# Side-chain replacements in a minibinder against a bacterial zinc transporter

The starting design was a helical minibinder of 94 residues, set against helices of a bacterial zinc transporter. The target sequence may represent just one domain of that protein.

Target: MSHHDHDDHHHNDGHAHAHSHSHHHDHAPAEMSFPEKMIKLLDHWIKHNDEHAKTYKGWADQARQNHLGRAALLIEEAAAMNLAVNEKFEQARALVDKK

Starting design: SPNAKKLLKKLIKTDDADAQYKLAKKLVDSNASEEVLPAIEKLIKKMEKSGAEEAEHIRRIALQIALELHEKADGKVKKKIRKLLVKLVSFRAN

Folding the sequences together gives this model.
């Protein structure tokens, strides 16, 4: 009974405790609060969607130049929808960022 | 801007998708973002007052200008454009 949890926690987590005690920094990633983690994730999603929308628009421009104008219109609509999704992420971010 | 107003007039009157793209790009490339953004807002107001076919035509023009502007805009203007794009993608003409 006395051997079940004690040895594993001490050996495996020794670096974690030292890491926490050696923590002497502003905004350390390892100690981010859940709201700080959410802001970082939302910023990543916004950037990802911006990049996708730019890619979609670039290919729509190519499709138009290659006589695929109807497809280009739909791909442009998809790009616009991705950017509209980012407005929802920005609103969520603003709510998370309130203290 | 007189240049922006002239280009908008041409954009509204053209039905050709390639010509619309070229005019939208010219509008954005030849005008400051603070002049293009109100132009998009005016198109949205016109879209909202128009019958179904004309509203859809104007919606696609405004959407195209907004996509062009978003690529060159700074973060502050990008945020404003995204709010306008929400209106454009969700608009339903009757």
């Amino acid at each position: 009974m006395s051997h079940h949890d004690h040895d594993d926690h001490h050996h495996n987590d020794g670096h974690a405790h030292a890491h926490s005690h050696s923590h002497h920094h502003d905004h350390a990633p390892a100690e981010m609060s859940f709201p700080e983690k959410m802001i970082k994730l939302l910023d990543h999603w916004i950037k990802h969607n911006d990049e996708h929308a730019k890619t979609y628009k670039g290919w729509a421009d190519q499709a138009r130049q290659n006589h695929l104008g109807r497809a280009a219109l739909l791909i442009e609509e998809a790009a616009a929808m991705n950017l509209a999704v980012n407005e929802k992420f920005e609103q969520a971010r603003a709510l998370v960022d309130k203290k | 801007s007189p240049n922006a107003k002239k280009l908008l007039k041409k954009l509204i009157k053209t039905d050709d998708a390639d010509a619309q793209y070229k005019l939208a790009k010219k509008l954005v490339d030849s005008n400051a973002s603070e002049e293009v953004l109100p132009a998009i807002e005016k198109l949205i107001k016109k879209m909202e007052k128009s019958g179904a076919e004309e509203a859809e035509h104007i919606r696609r023009i405004a959407l195209q200008i907004a996509l062009e502007l978003h690529e060159k805009a700074d973060g502050k203007v990008k945020k404003k454009i995204r709010k306008l794009l929400v209106k454009l993608v969700s608009f339903r003409a009757n």

All structures and binding effects described here were predicted from computer models of the interface, and none was measured.

Binder helices 4 and 5 laid L63, L67, H70, L85, V86 and V89 over a nonpolar patch formed by target A79, A80, M81, L83 and A84. Salt bridges surrounded it, joining binder R59 to target E77, binder E68 to target K57, binder R82 to target D50 and E90, and binder K83 to target E87. From helix 2, binder Y21 hydrogen-bonded to target D61.

Each variant was made from the best design so far, called the incumbent, and compared with it.

## L to N at position 67

Replacing L with N at position 67, in binder helix 4, was predicted to be deleterious. Leucine had rested against target K57, E76, A79 and A80. Asparagine still touched A80 and formed a hydrogen bond to the backbone of E76, but lost K57 and A79. The new bond probably could not repay the loss of nonpolar contact, and L67 stayed.

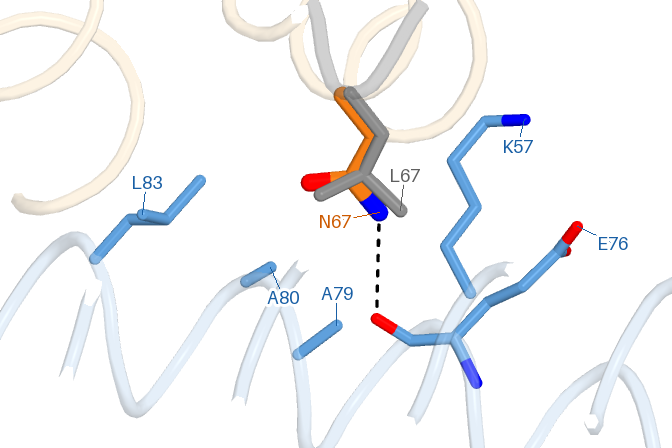
L to N at position 67, with the old side chain in gray, the new one in orange, and target K57, E76, A79, A80 and L83 in blue. Throughout, dashed lines are the polar contacts of just the one model drawn; the discussion ignores those that don't recur across predictions.

## V to K at position 86

The variant with V to K at position 86, in helix 5, ranked lower and was dropped. Valine had touched target A84 and E87. Lysine gave up A84 and formed a salt bridge with E87, while binder K83 lost its own bridge to that residue. The new charge also lay near target K88. The replacement thus seemed to trade one ion pair for another at the cost of nonpolar contact and some repulsion.

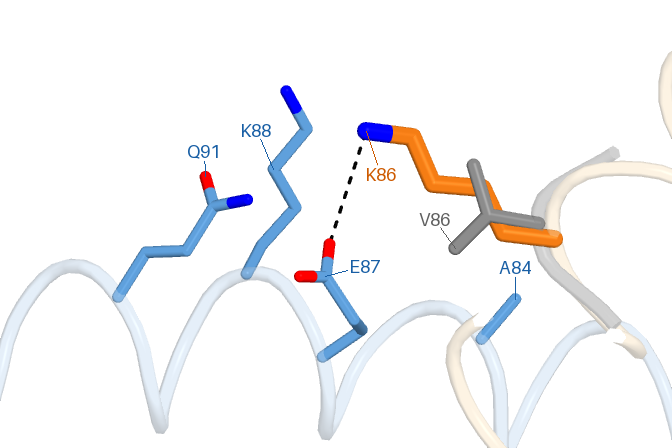
V to K at position 86, with target A84, E87, K88 and Q91.

## L to R at position 67

With L to R at position 67, predicted affinity decreased sharply. Arginine still reached target K57, E76 and A80, but lost A79 and brought its positive charge close to K57. Elsewhere, binder Y21 lost its hold on target D61, and binder L63 left target A80. Although helix 2 gained contacts with target R70 and L73, the long, charged side chain appeared to unsettle the interface. The incumbent was retained.

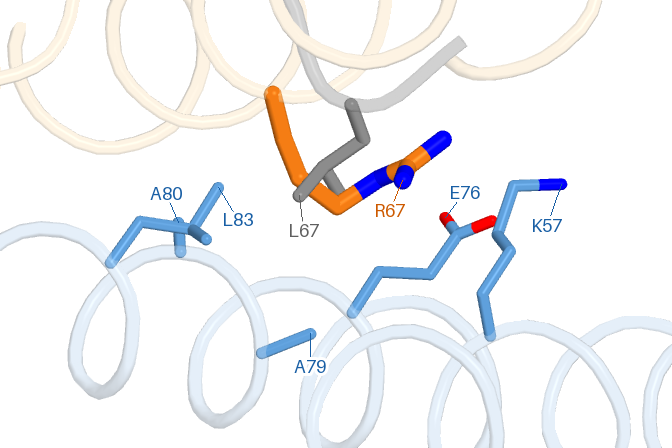
L to R at position 67, among target K57, E76, A79, A80 and L83.

## A to Q at position 17

The replacement of A with Q at position 17, in helix 2, was predicted to be beneficial. Alanine had only grazed target R64. Glutamine lay against target R64, G69 and L73, and hydrogen-bonded to R64 and the backbone of G69. Its length and amide tip probably let it use a surface that a methyl group could not reach. Binder R82 lost contact with target L83, but the variant became the incumbent.

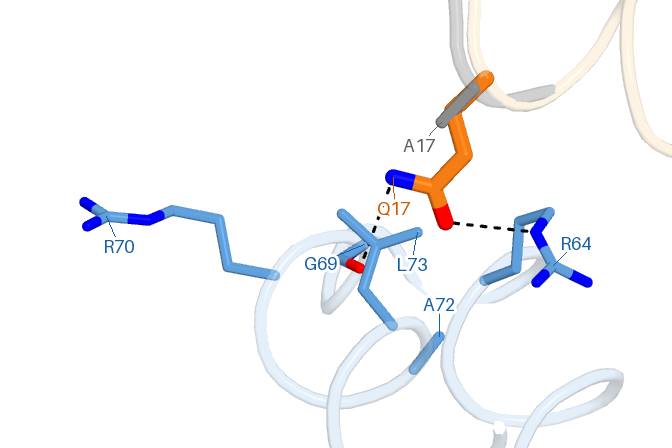
A to Q at position 17, with target R64, G69, R70, A72 and L73.

## Y to W at position 21

Y to W at position 21 was predicted to be neutral. Like tyrosine, tryptophan leaned on target D61 and R64 and hydrogen-bonded to D61. Both side chains offer an aromatic face and a hydrogen-bond donor, and the larger ring system found no further partner. The incumbent kept Y21.

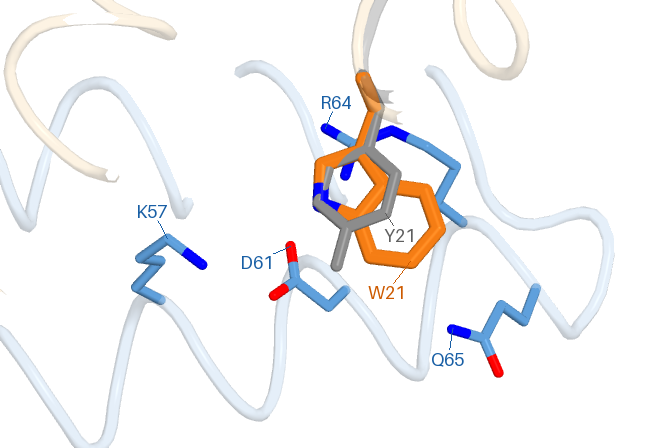
Y to W at position 21, beside target K57, D61, R64 and Q65.

## K to L at position 79

The predicted effect of K to L at position 79, in helix 5, was negative. Lysine had made only glancing contact with target E87 and E90, whereas leucine settled against E90. A positive charge can attract nearby carboxylates without a steady salt bridge, which may explain why closer nonpolar contact was a poor exchange. K79 remained.

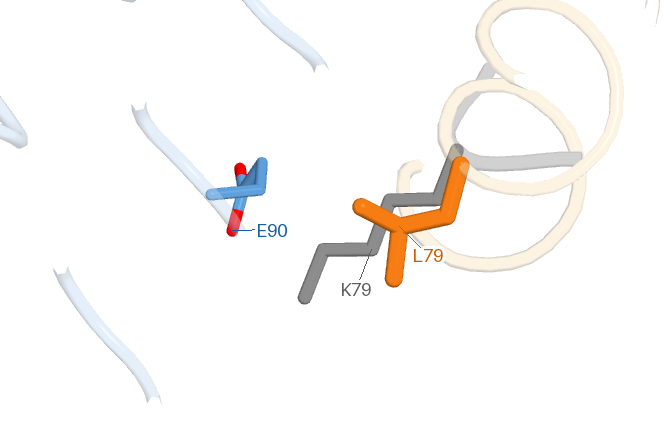
K to L at position 79, next to target E90.

## R to K at position 59

Changing R to K at position 59, in helix 4, decreased predicted affinity. Arginine had formed a salt bridge with target E77, but lysine found no lasting partner, and binder L63 lost contact with target A80. Since the charge was conserved, the longer reach and forked guanidinium group of arginine probably mattered. The replacement was discarded.

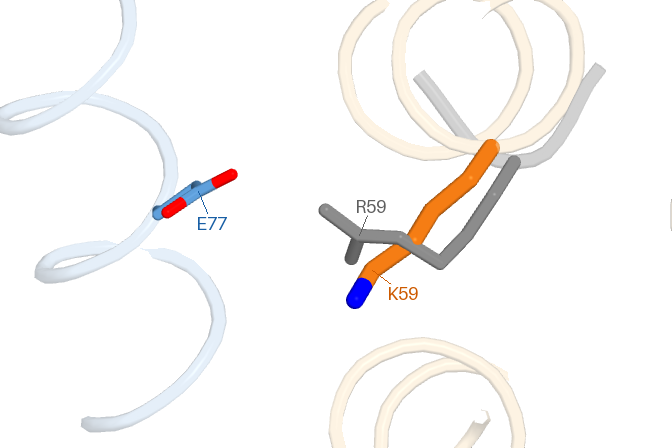
R to K at position 59, with target E77.

## L to M at position 67

The variant carrying L to M at position 67 ranked lower than the incumbent and was set aside. Methionine preserved the contacts with target K57, A79 and A80 and exchanged E76 for L83, while binder Q17 lost its hydrogen bond to target R64. Nonpolar character alone was apparently insufficient here. Branched leucine may have fitted better than the more flexible methionine.

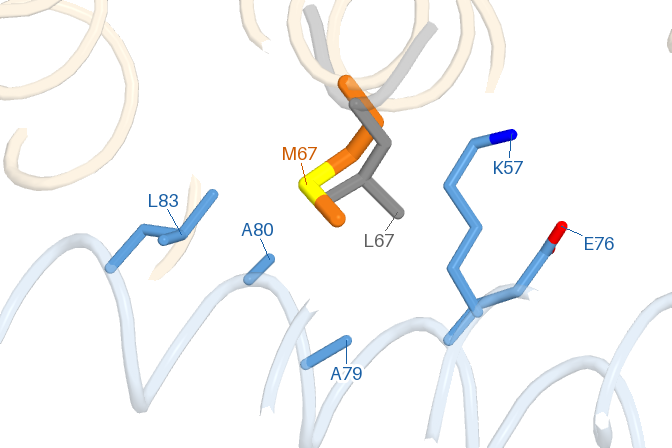
L to M at position 67, among target K57, E76, A79, A80 and L83.

## Q to I at position 64

Q to I at position 64, in helix 4, was predicted to be tolerated, without advantage. Glutamine had brushed target R64 and E76, and isoleucine only brushed E76. The salt bridge to target E90 passed from binder R82 to K79. Neither side chain at position 64 seemed engaged enough to matter, and the glutamine was retained.

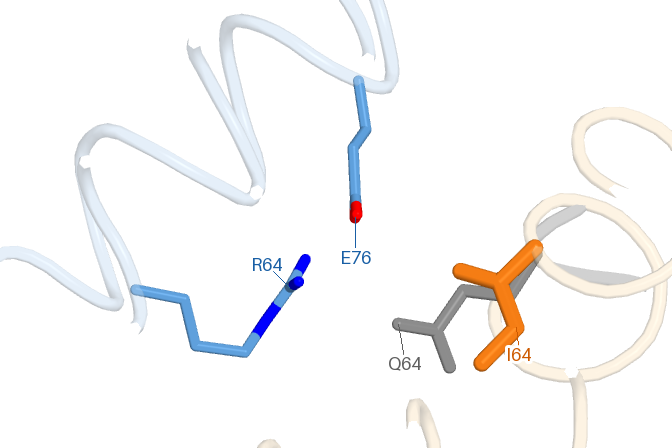
Q to I at binder position 64, near target R64 and E76.

## R to H at position 59

Replacing R with H at position 59 was predicted to be damaging. The salt bridge to target E77 disappeared, and histidine made no stable contact in its place. Being shorter and mostly uncharged at neutral pH, it was probably a poor partner for that glutamate. Binder K79 gained a bridge to target E90, but the incumbent stood.

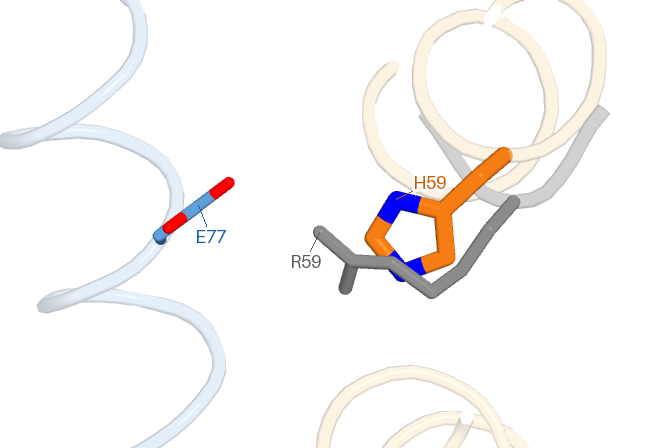
R to H at position 59, with target E77.

## V to Y at position 89

V to Y at position 89, in helix 5, had a strongly negative predicted effect, and valine stayed. Tyrosine touched target A80 and M81 just as valine had, and binder L63, R82 and L85 even gained contacts. The contacts therefore did not explain the large decrease. One possibility was that a bulky ring with a polar tip fitted poorly where the helices approached closely.

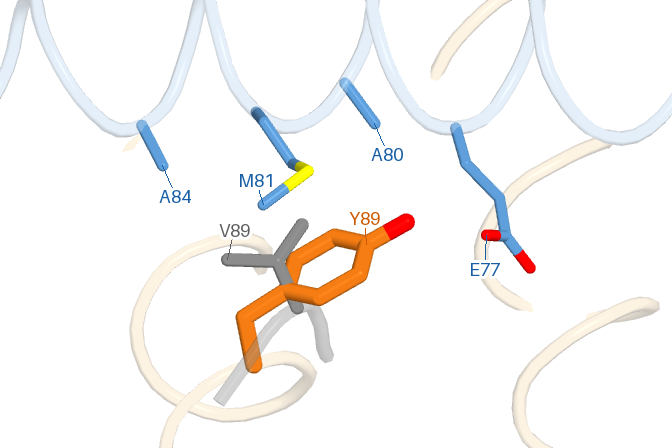
V to Y at position 89, facing target E77, A80, M81 and A84.

## Q to P at position 17

Predicted affinity decreased with Q to P at position 17. Proline kept only a faint contact with target R64, giving up glutamine's hydrogen bonds and its contacts with target G69 and L73. Binder R82 also lost its bridge to target D50, while regaining L83. Like the original alanine, proline presumably lacked the reach and polar groups for this site, so Q17 was kept.

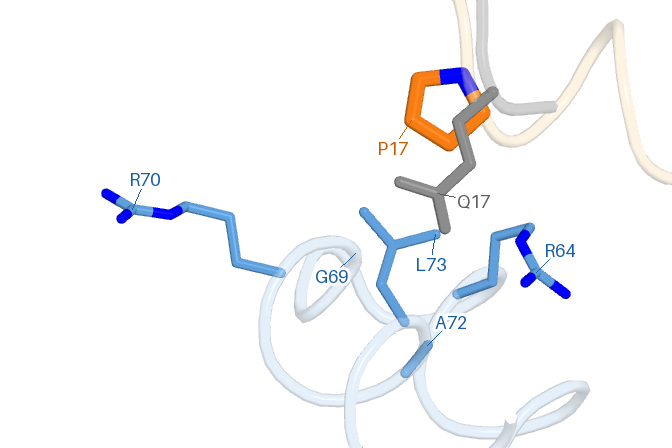
Q to P at position 17, with target R64, G69, R70, A72 and L73.

## E to Q at position 71

The variant with E to Q at position 71, in helix 4, ranked about level with the incumbent and was not adopted. In the incumbent, glutamate lay against target K54, whereas glutamine only skimmed target K54, K57 and G58. Binder K79 gained a bridge to target E90 as binder R82 lost its bridge to target D50. Either these shifts balanced or the charge at position 71 contributed little.

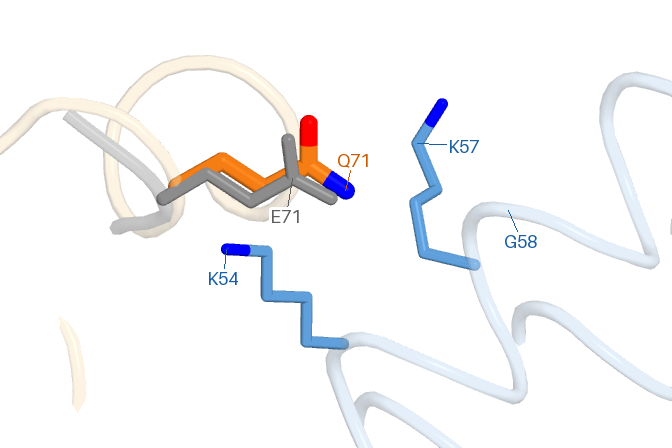
E to Q at position 71, near target K54, K57 and G58.

## D to E at position 18

D to E at position 18, in helix 2, left predicted affinity essentially unchanged. Aspartate had scarcely reached target R64, and glutamate made similarly marginal contact with target R64 and Q65. The extra methylene produced no steady salt bridge, and D18 remained.

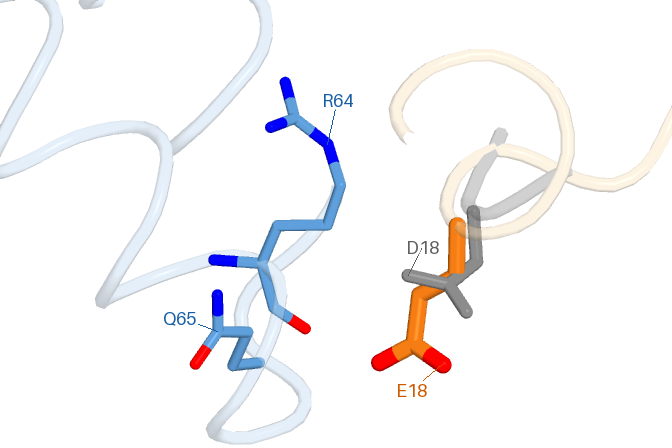
D to E at position 18, beside target R64 and Q65.

## R to Q at position 59

The replacement of R with Q at position 59 was predicted to be deleterious. Glutamine lost the bridge to target E77 and held no other target residue, although binder K79 gained a bridge to target E90. Together with lysine and histidine, it suggested that this site needed both the charge and the geometry of arginine, which stayed in place.

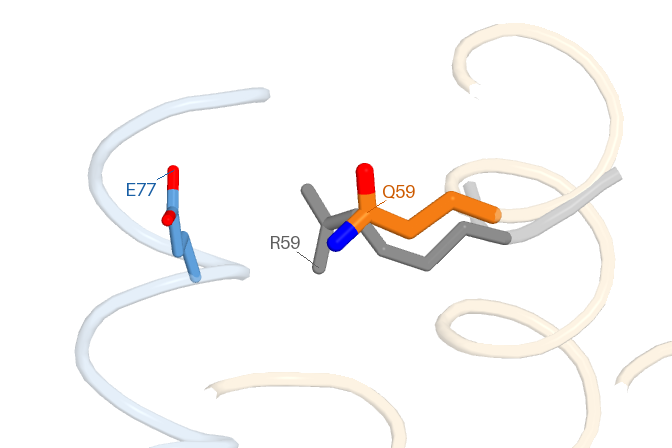
R to Q at position 59, with target E77.

## H to Y at position 70

With H to Y at position 70, in helix 4, predicted affinity increased. Histidine had rested on target L83. Tyrosine kept that contact and extended to target D50, forming a hydrogen bond with it. Its ring probably covered the leucine while its hydroxyl reached the acidic residue beyond. Salt bridges from binder R82 to target D50 and from binder K83 to target E87 were lost, yet the variant became the incumbent.

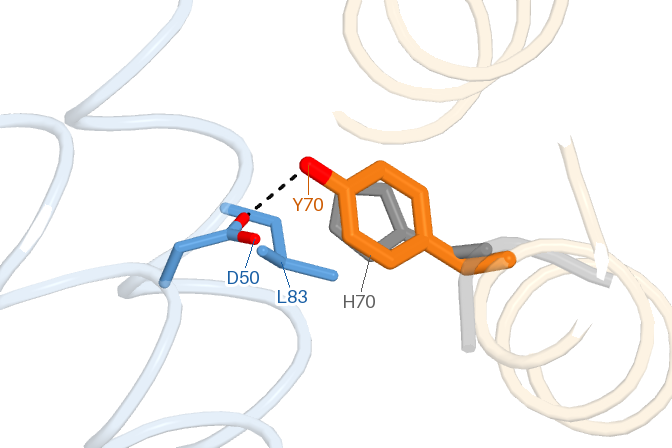
H to Y at position 70, with target D50 and L83.

## The final design

The best design overall carried A to Q at position 17 and H to Y at position 70. It ranked higher than the starting design, and its interface was predicted with confidence.

Final design: SPNAKKLLKKLIKTDDQDAQYKLAKKLVDSNASEEVLPAIEKLIKKMEKSGAEEAEHIRRIALQIALELYEKADGKVKKKIRKLLVKLVSFRAN

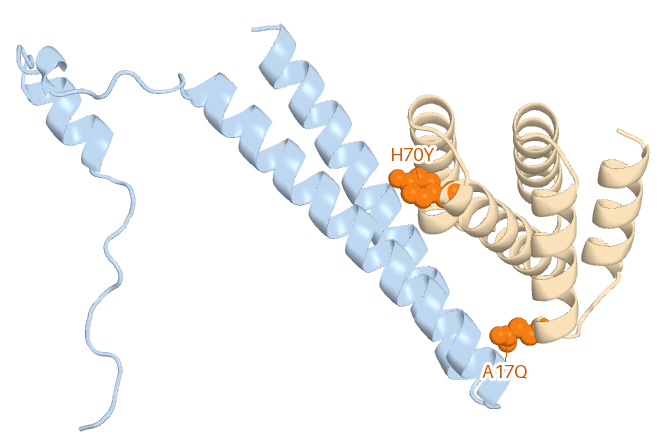
The whole final complex, with the target in pale blue, the binder in pale orange, and the replaced side chains Q17 and Y70 as orange spheres.

## What the predictions favored against this target

At the center, the predictions favored compact, branched nonpolar side chains over the target patch from A79 to A84. Binder L67 ranked above polar, charged and flexible alternatives, V86 above lysine, and V89 far above tyrosine. Binder L63 and L85 shared this surface but were not varied.

Around the rim, they favored polar side chains long enough to reach a specific partner: binder Q17 for target R64 and the G69 backbone, binder R59 for target E77, and binder Y70 for target D50. Either Y or W at binder position 21 served target D61, and lysine was preferred to leucine at position 79, near target E87 and E90. The replacements tried at binder positions 18, 64 and 71 made little difference.

The predictions argued most strongly against arginine at position 67 and a bulky tyrosine at position 89. They also disfavored shortening the side chains at positions 17 and 59, and giving up central nonpolar contact for a new hydrogen bond or salt bridge.